# Designing a minibinder for a Mycoplasmatota mobile element protein

Our target is a mobile element protein from Mycoplasmatota, or possibly one domain of it.

Here is its sequence: MIKLVTLSAKNDRHTLSINNFKINLNLSDSWTKIDNFGICSYKNVLCNFEKGNKQYFLIFDSLFIQSNKNEINLFYREKVHTYVQDDKNKKGVKVLDKKYKEMNKELFKVSFNSLFNNKLVAKKEELKWEIFKLKAQVYFSLFENEEVWN

The site is largely helical, a hydrophobic patch bordered by lysines.

We start with this 93-residue minibinder: DEREKEREEYEKEFENFGDDNGAAAAFIQVASDVIDDDNQELLEKLKKLAKKGNLKEAAKEFIEFMDDDDDDDDVVEMLEGFIEFLKRVKSQQ

A model of the two together, with the target as the first chain:
Amino acid sequence: MIKLVTLSAKNDRHTLSINNFKINLNLSDSWTKIDNFGICSYKNVLCNFEKGNKQYFLIFDSLFIQSNKNEINLFYREKVHTYVQDDKNKKGVKVLDKKYKEMNKELFKVSFNSLFNNKLVAKKEELKWEIFKLKAQVYFSLFENEEVWN
Amino acid sequence: DEREKEREEYEKEFENFGDDNGAAAAFIQVASDVIDDDNQELLEKLKKLAKKGNLKEAAKEFIEFMDDDDDDDDVVEMLEGFIEFLKRVKSQQ
């Protein structure tokens, strides 16, 4: 049992009792367990943990982790959304994949326009974050589910 | 098939940029923004093609990567935008 504390810069705070906190940096089949004392930070990261025999996922654009033996503290900027895996929802994944492909086309357009308009650089980086989030959802069949906070 | 002929005509226009180092660099910059970590082998292939001056083949490979299944209208629009982008880069040298 590990105490998970989530704290946003906008005062969104949650405390959970969980198991097996892991991260995935490259959206691969390889997961890294967070069980060391220490501090680390990540950009574009997928997290997984277990609560009540159910698996939950978190996706962050910027995440600061402070860990010790029995407690993991997550610090991030925005409201956190949780996801659950549903491998049988093929229709829902197809919808997400369509959005992912459409955003990649938008990123192409914004990227070439940003060479002539530096005001578009922030939009380019925002699109890269949204694309990472969609890629994680498509690759792992993830759908928003906020029941973990109840 | 009319879209396939347009695609081939636009792909041929990339031959006009094969020896333009500025156009090749700009192409690789845009490709590096879009091609994710899973597809870095493709990005390296595009860099090699662009370095050899074969920007036509580099563009063909990149557009195939970006292509939606069976929707050629988007591919033609992307080719038009890409050619206009390269022309703007060349005219600013």

Binder helices 2, 4 and 5 cover the target's L107, F108, F112, L115 and F116, while acidic side chains meet its K105, K109, K124, K128 and K135. Every structure and binding effect here is a computed prediction, with no measurement behind it. A script chooses the mutations, and each variant is built on, and compared with, the best design so far, the incumbent.

## D38E+F82T

The binder's loop residue D38 forms a salt bridge with target K135 and a hydrogen bond to Y139. Its F82, in helix 5, rests against target F108.

Probably, D38E+F82T leaves the binder holding the target more tightly, so both mutations carry forward. E38 keeps the same partners, T82 meets target F112, and binder D74 now leans on target K105. The smaller threonine may let helix 5 settle better, but we can't separate the two mutations.

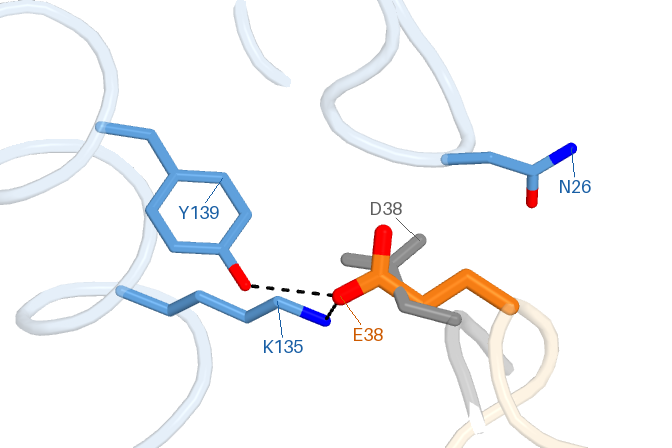
D38E with target N26, K135 and Y139, showing the old side chain in gray, the new in orange and target residues in blue. Here and below, any dashes link polar atoms that lie close in one sampled model; the text follows the consensus of the predictions, so the two can differ.

## E38L+F85Y

Binder E38 holds target K135 and Y139, while F85, in helix 5, sits among target F112, L115 and F116.

Carrying E38L+F85Y, the binder is probably far weaker than the incumbent. The variant can't be placed reliably, so we reason from chemistry: leucine cannot form a salt bridge, and tyrosine may push a hydroxyl into greasy surroundings.

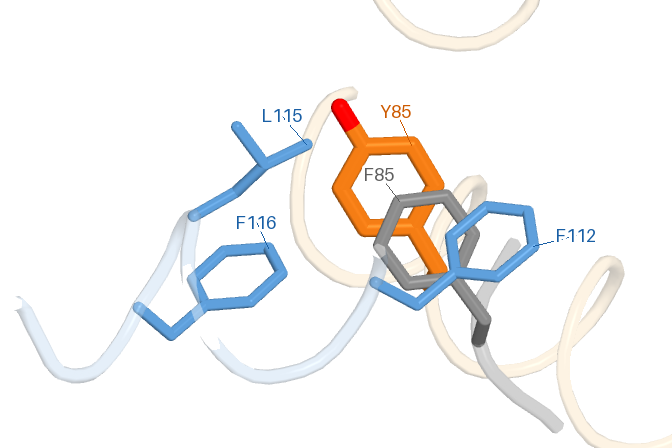
F85Y beside target F112, L115 and F116.

## V30I+D37L

Now to binder helix 2, where V30 touches target S111 and F112. D37, in the following loop, has no steady partner.

The V30I+D37L form is predicted to grip far less tightly, and its position is uncertain. Isoleucine may crowd a snug spot, or the loop may tolerate leucine poorly.

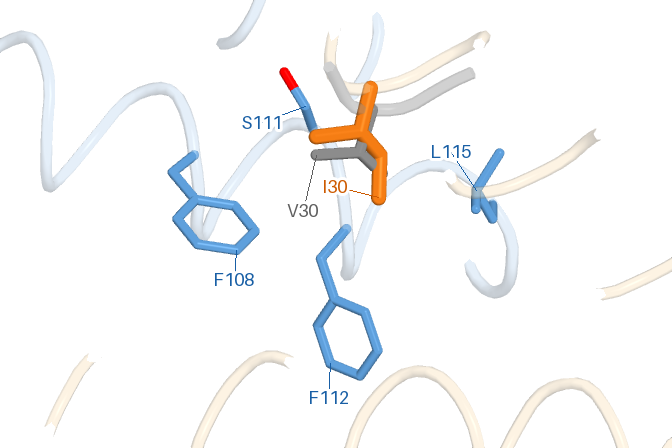
V30I among target F108, S111, F112 and L115.

## F62L+M66S+M78F

The binder's F62 in helix 4 and M78 in helix 5 both contact target F108. Its M66, also in helix 4, lies against target N104 and K105.

In this variant, the modelled interaction is greatly weakened. No dependable arrangement emerges, but shrinking two side chains while stiffening another plausibly spoils the fit around target F108.

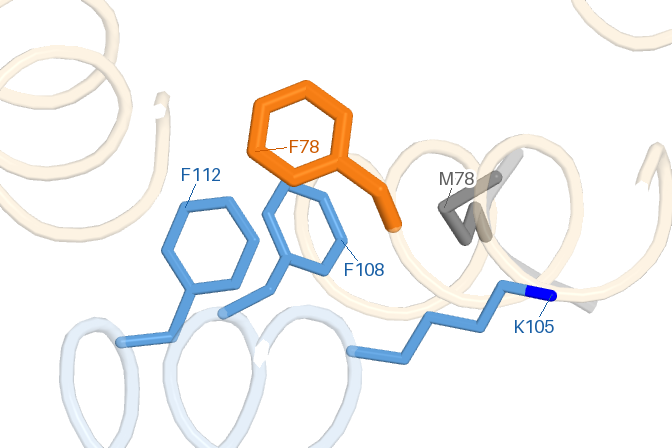
M78F with target K105, F108 and F112, the variant overlaid on the earlier design's pose.

## D74E+E77K+F85Y

Along binder helix 5, D74 forms a salt bridge with target K105, E77 does so with target K109, and F85 meets target F112, L115 and F116.

The prediction for D74E+E77K+F85Y: a worse binder, with unresolved contacts. E77K puts a positive charge near a target lysine, so repulsion is a reasonable suspect, though either companion could contribute.

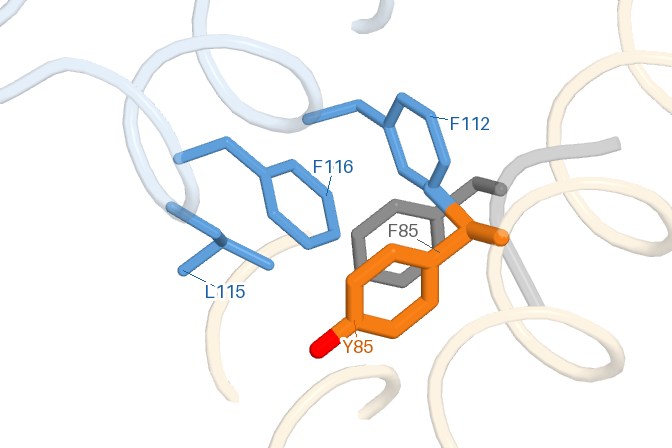
F85Y and the target's F112, L115 and F116.

## V34L+D74W+G81E

V34, in binder helix 2, touches target L107 and F108. In helix 5, D74 pairs with target K105, and G81 only grazes target F112.

These mutations probably leave the binder attached more tightly, and this becomes the incumbent. L34 contacts target L107 and S111, W74 spreads across target K105, F108 and K109, and E81 lies along target K109. Binder M66 also gains target F108.

There are costs: binder D33 loses packing against target S111 and K128, and E38 loses its bridge to target K135. Broader packing may outweigh them, since tryptophan can cover both an aromatic ring and the hydrocarbon stems of lysines.

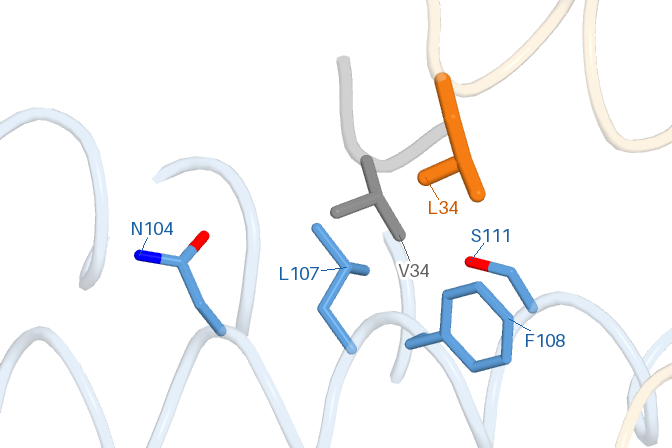
V34L near target N104, L107, F108 and S111.

## L34Y+E77D+E81D

Binder L34 now sits against target L107 and S111, while E77 and E81 both engage target K109.

With L34Y+E77D+E81D, the binder is probably much weaker than the incumbent. We have no trustworthy pose, but tyrosine may be too bulky, and the aspartates, though still acidic, may fall short of the lysine.

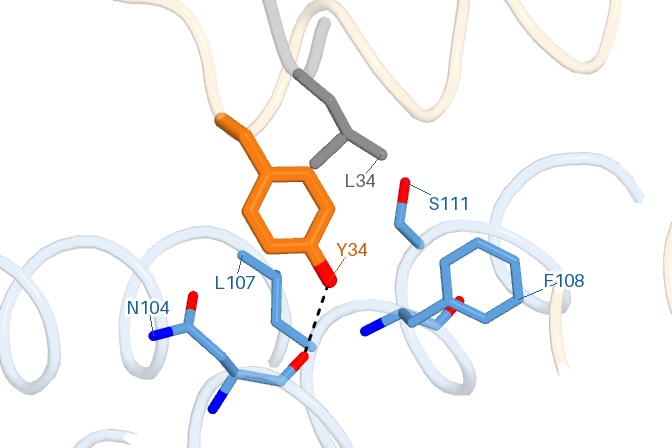
L34Y near target N104, L107, F108 and S111.

## Q29F+D33E+E38W

In binder helix 2, Q29 touches target L115, and D33 bridges target K124 and K128. The loop's E38 now hydrogen-bonds to target N26.

The Q29F+D33E+E38W form is expected to hold on far less tightly, and its placement is unclear. A longer acid might misalign the salt bridges, or the new rings might not fit.

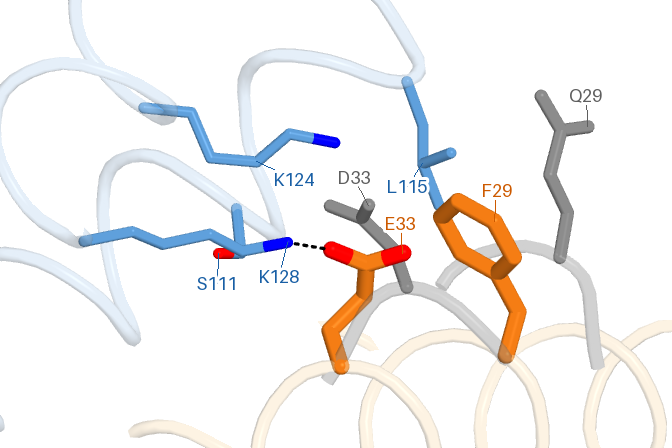
D33E and Q29F with target S111, L115, K124 and K128.

## I35V+E57D+D71S

Neither the binder's loop residue I35 nor E57 in helix 4 contacts the target steadily. Its D71, in another loop, forms a salt bridge with target K105.

Here the predicted interaction is sharply weakened. None of the new residues has a steady partner. Losing the bridge is the visible explanation, although the other mutations could disturb the binder's own fold.

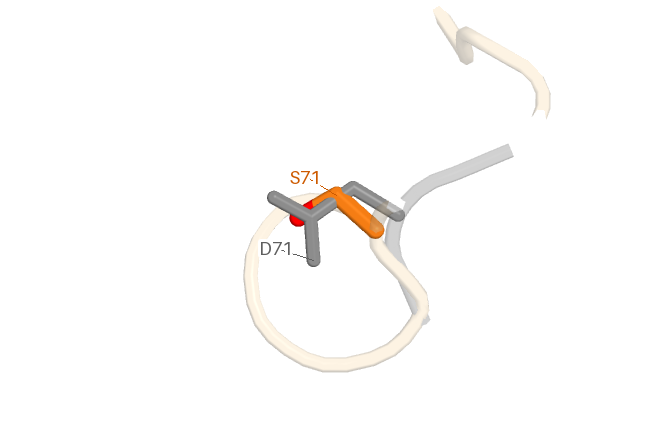
D71S, with the old binder overlaid on the new pose and no target residue close enough to draw.

## D33S+D69Y+E81Y

Binder D33 pairs with target K124 and K128, loop residue D69 pairs with target K101, and E81 rests on target K109.

For D33S+D69Y+E81Y, the computed verdict: a far worse binder, with no reliable pose. Each mutation removes an acid beside a target lysine, which likely erodes the charge match.

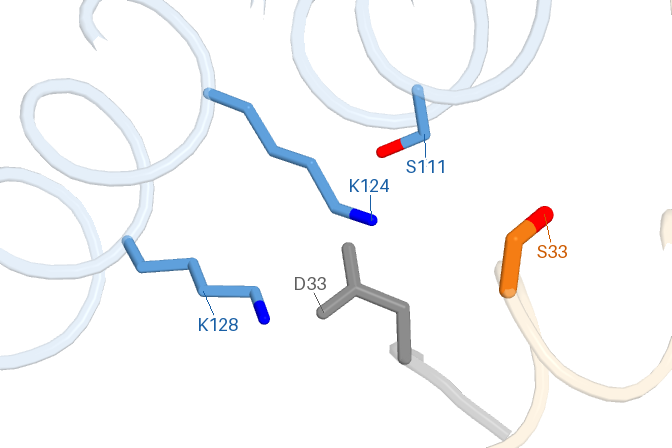
D33S beside target S111, K124 and K128.

## V30L+F85Y

Back at the hydrophobic patch, binder V30 touches target S111, F112 and L115, and F85 touches target F112, L115 and F116.

Probably, V30L+F85Y leaves the binder far more loosely bound. We can't read its new contacts. Both larger replacements for V30 have now appeared in losing variants, suggesting limited room, though neither comes alone.

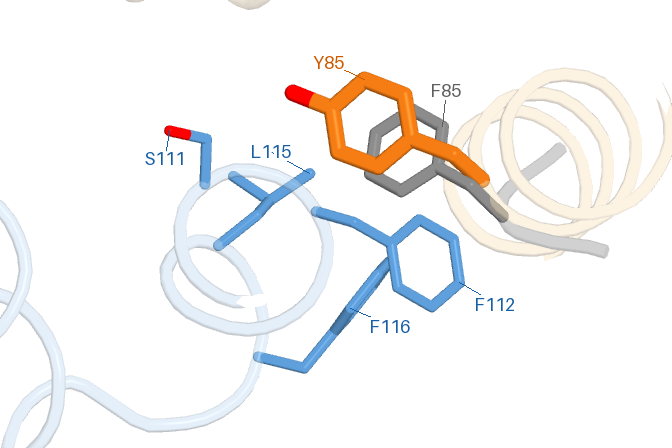
F85Y with target S111, F112, L115 and F116.

## D33E+F85Y+R88Y

Binder D33 bridges target K124 and K128. In helix 5, F85 covers the hydrophobic patch and R88 leans on target F116.

Carrying these mutations, the binder is probably far weaker than the incumbent, and its docking is uncertain. D33E and F85Y both recur from earlier losses, so acid length and the added hydroxyl remain plausible, unproven causes.

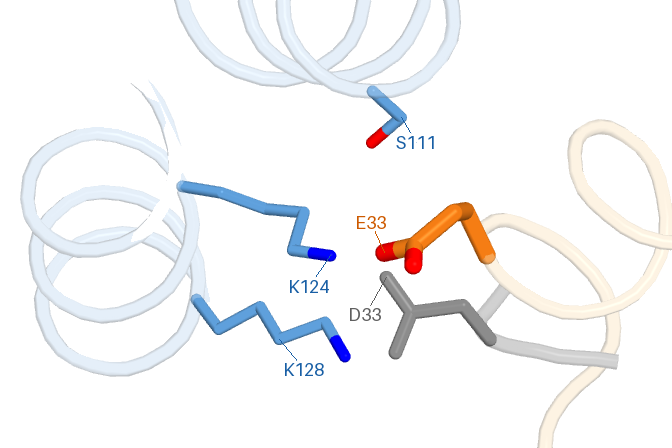
D33E with target S111, K124 and K128, the variant overlaid on the earlier design's pose.

## W74R+R88Y

Binder W74 spans target K105, F108 and K109, while R88 contacts target F116.

The W74R+R88Y form has a much looser predicted grip. R74 retains only target K105. Y88 still meets target F116, but binder Q92 no longer does. Trading a broad ring for a positive charge among lysines could explain much of the loss.

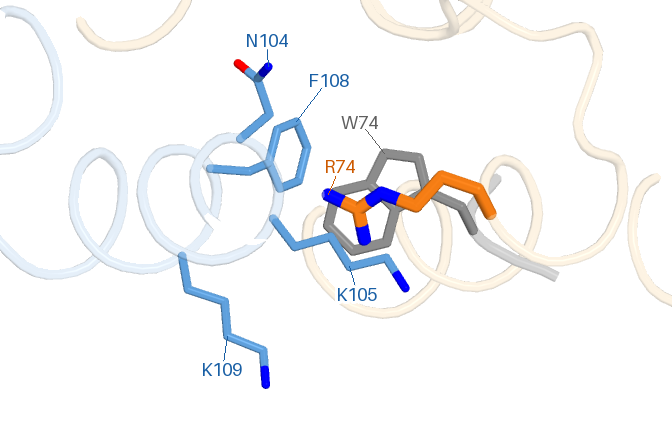
W74R among target N104, K105, F108 and K109.

## Q29L+V89Y

Binder Q29 lies against target L115, and V89, in helix 5, against target F116.

In this variant, the modelled interaction is roughly preserved, and the incumbent stays. L29 only brushes target L115, while Y89 keeps target F116. Binder E38 regains target K135 and Y139, and D71 adds packing with target K105, but L34 loses target S111. Perhaps these shifts cancel.

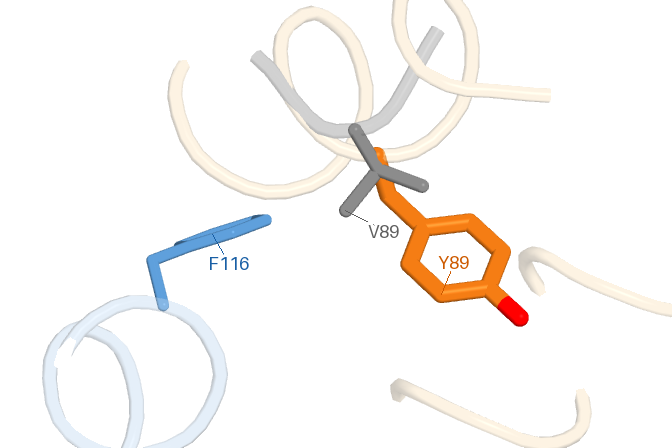
V89Y beside target F116.

## N16G+F17M

The binder's N16 ends helix 1, and F17 begins the next loop. Neither has a steady target contact.

The prediction for N16G+F17M: a better binder, and our new incumbent. The new residues don't engage the target either. Elsewhere, binder D33 gains a hydrogen bond to target S111 and D37 reaches target N26, while L34 loses target S111 and T82 loses target F112. These contacts don't clearly explain the gain, which may be indirect.

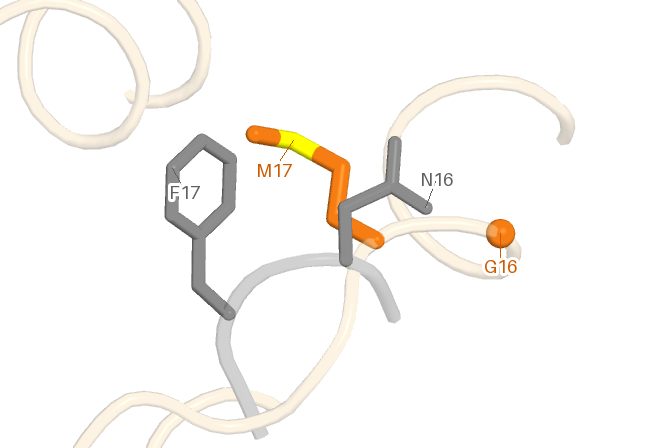
N16G and F17M, with the old binder overlaid on the new pose and no target residue close enough to draw.

## A26G+K51R+V89I

A26, in binder helix 2, skims target L115. K51, in helix 3, has no steady partner, and V89 touches target F116.

A26G+K51R+V89I probably tightens binding, so all three carry forward. Their own contacts are essentially unchanged, but binder Q29 settles against target L115 and D33 against target S111, while F27 loses target F112. A subtle reseating of helix 2 may help, as may isoleucine's extra carbon.

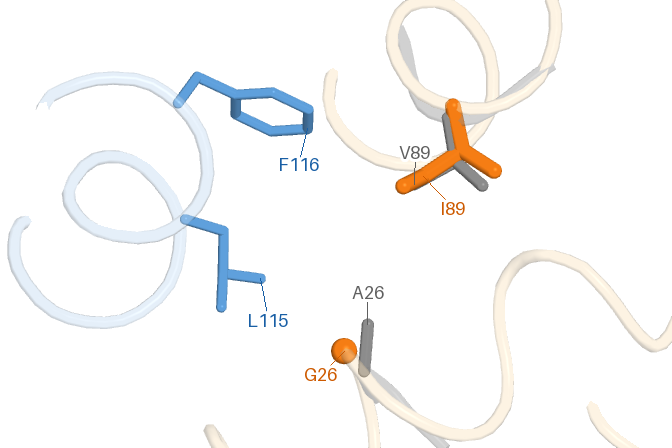
V89I and A26G with target L115 and F116.

## N21K+S91A

The binder's N21, in helix 2, and S91, in helix 5, both lack steady target contacts.

Carrying N21K+S91A, the binder is probably about as strong as the incumbent, which we keep. The replacements also stay out of the interface, a likely reason so little changes.

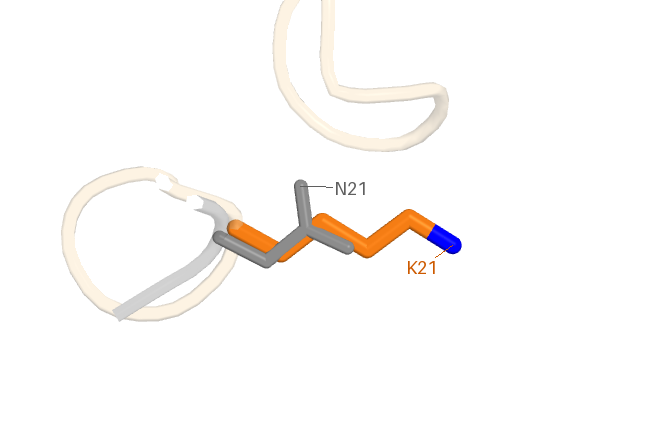
N21K, with no target residue close enough to draw.

## The resulting design

The overall best carries N16G+F17M+A26G+V34L+D38E+K51R+D74W+G81E+F82T+V89I. It is predicted to bind far better than the starting design, with a confidently modelled interface.

Here is its sequence: DEREKEREEYEKEFEGMGDDNGAAAGFIQVASDLIDDENQELLEKLKKLARKGNLKEAAKEFIEFMDDDDDDDWVVEMLEETIEFLKRIKSQQ

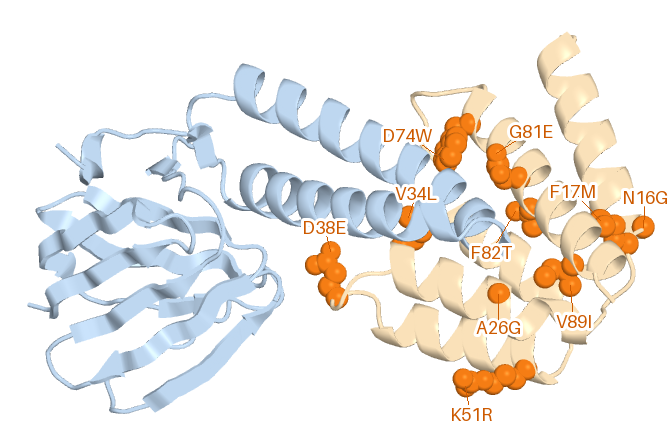
The final complex, with the target pale blue, the binder pale orange and side chains that differ from the start as orange spheres.

So what does this target want? The predictions favor closely fitted hydrophobic side chains surrounded by acids, though no mutation is tested alone. Binder L34, F62, M66, M78 and W74 gather around target F108, with the tryptophan also covering the neighboring lysines. Binder V30 and F85 share target F112 and L115, and F85, R88, I89 and Q92 meet target F116.

Around that core, the predictions favor binder D33 facing target K124 and K128, D36 and E38 facing target K135, D68 and D71 facing target K105, and E77 and E81 beside target K109.

They argue against stripping or reversing those charges, lengthening D33, or shortening E77 and E81. They also caution against enlarging binder V30, putting tyrosine at 34 or 85, and trading the broad ring at 74 for arginine.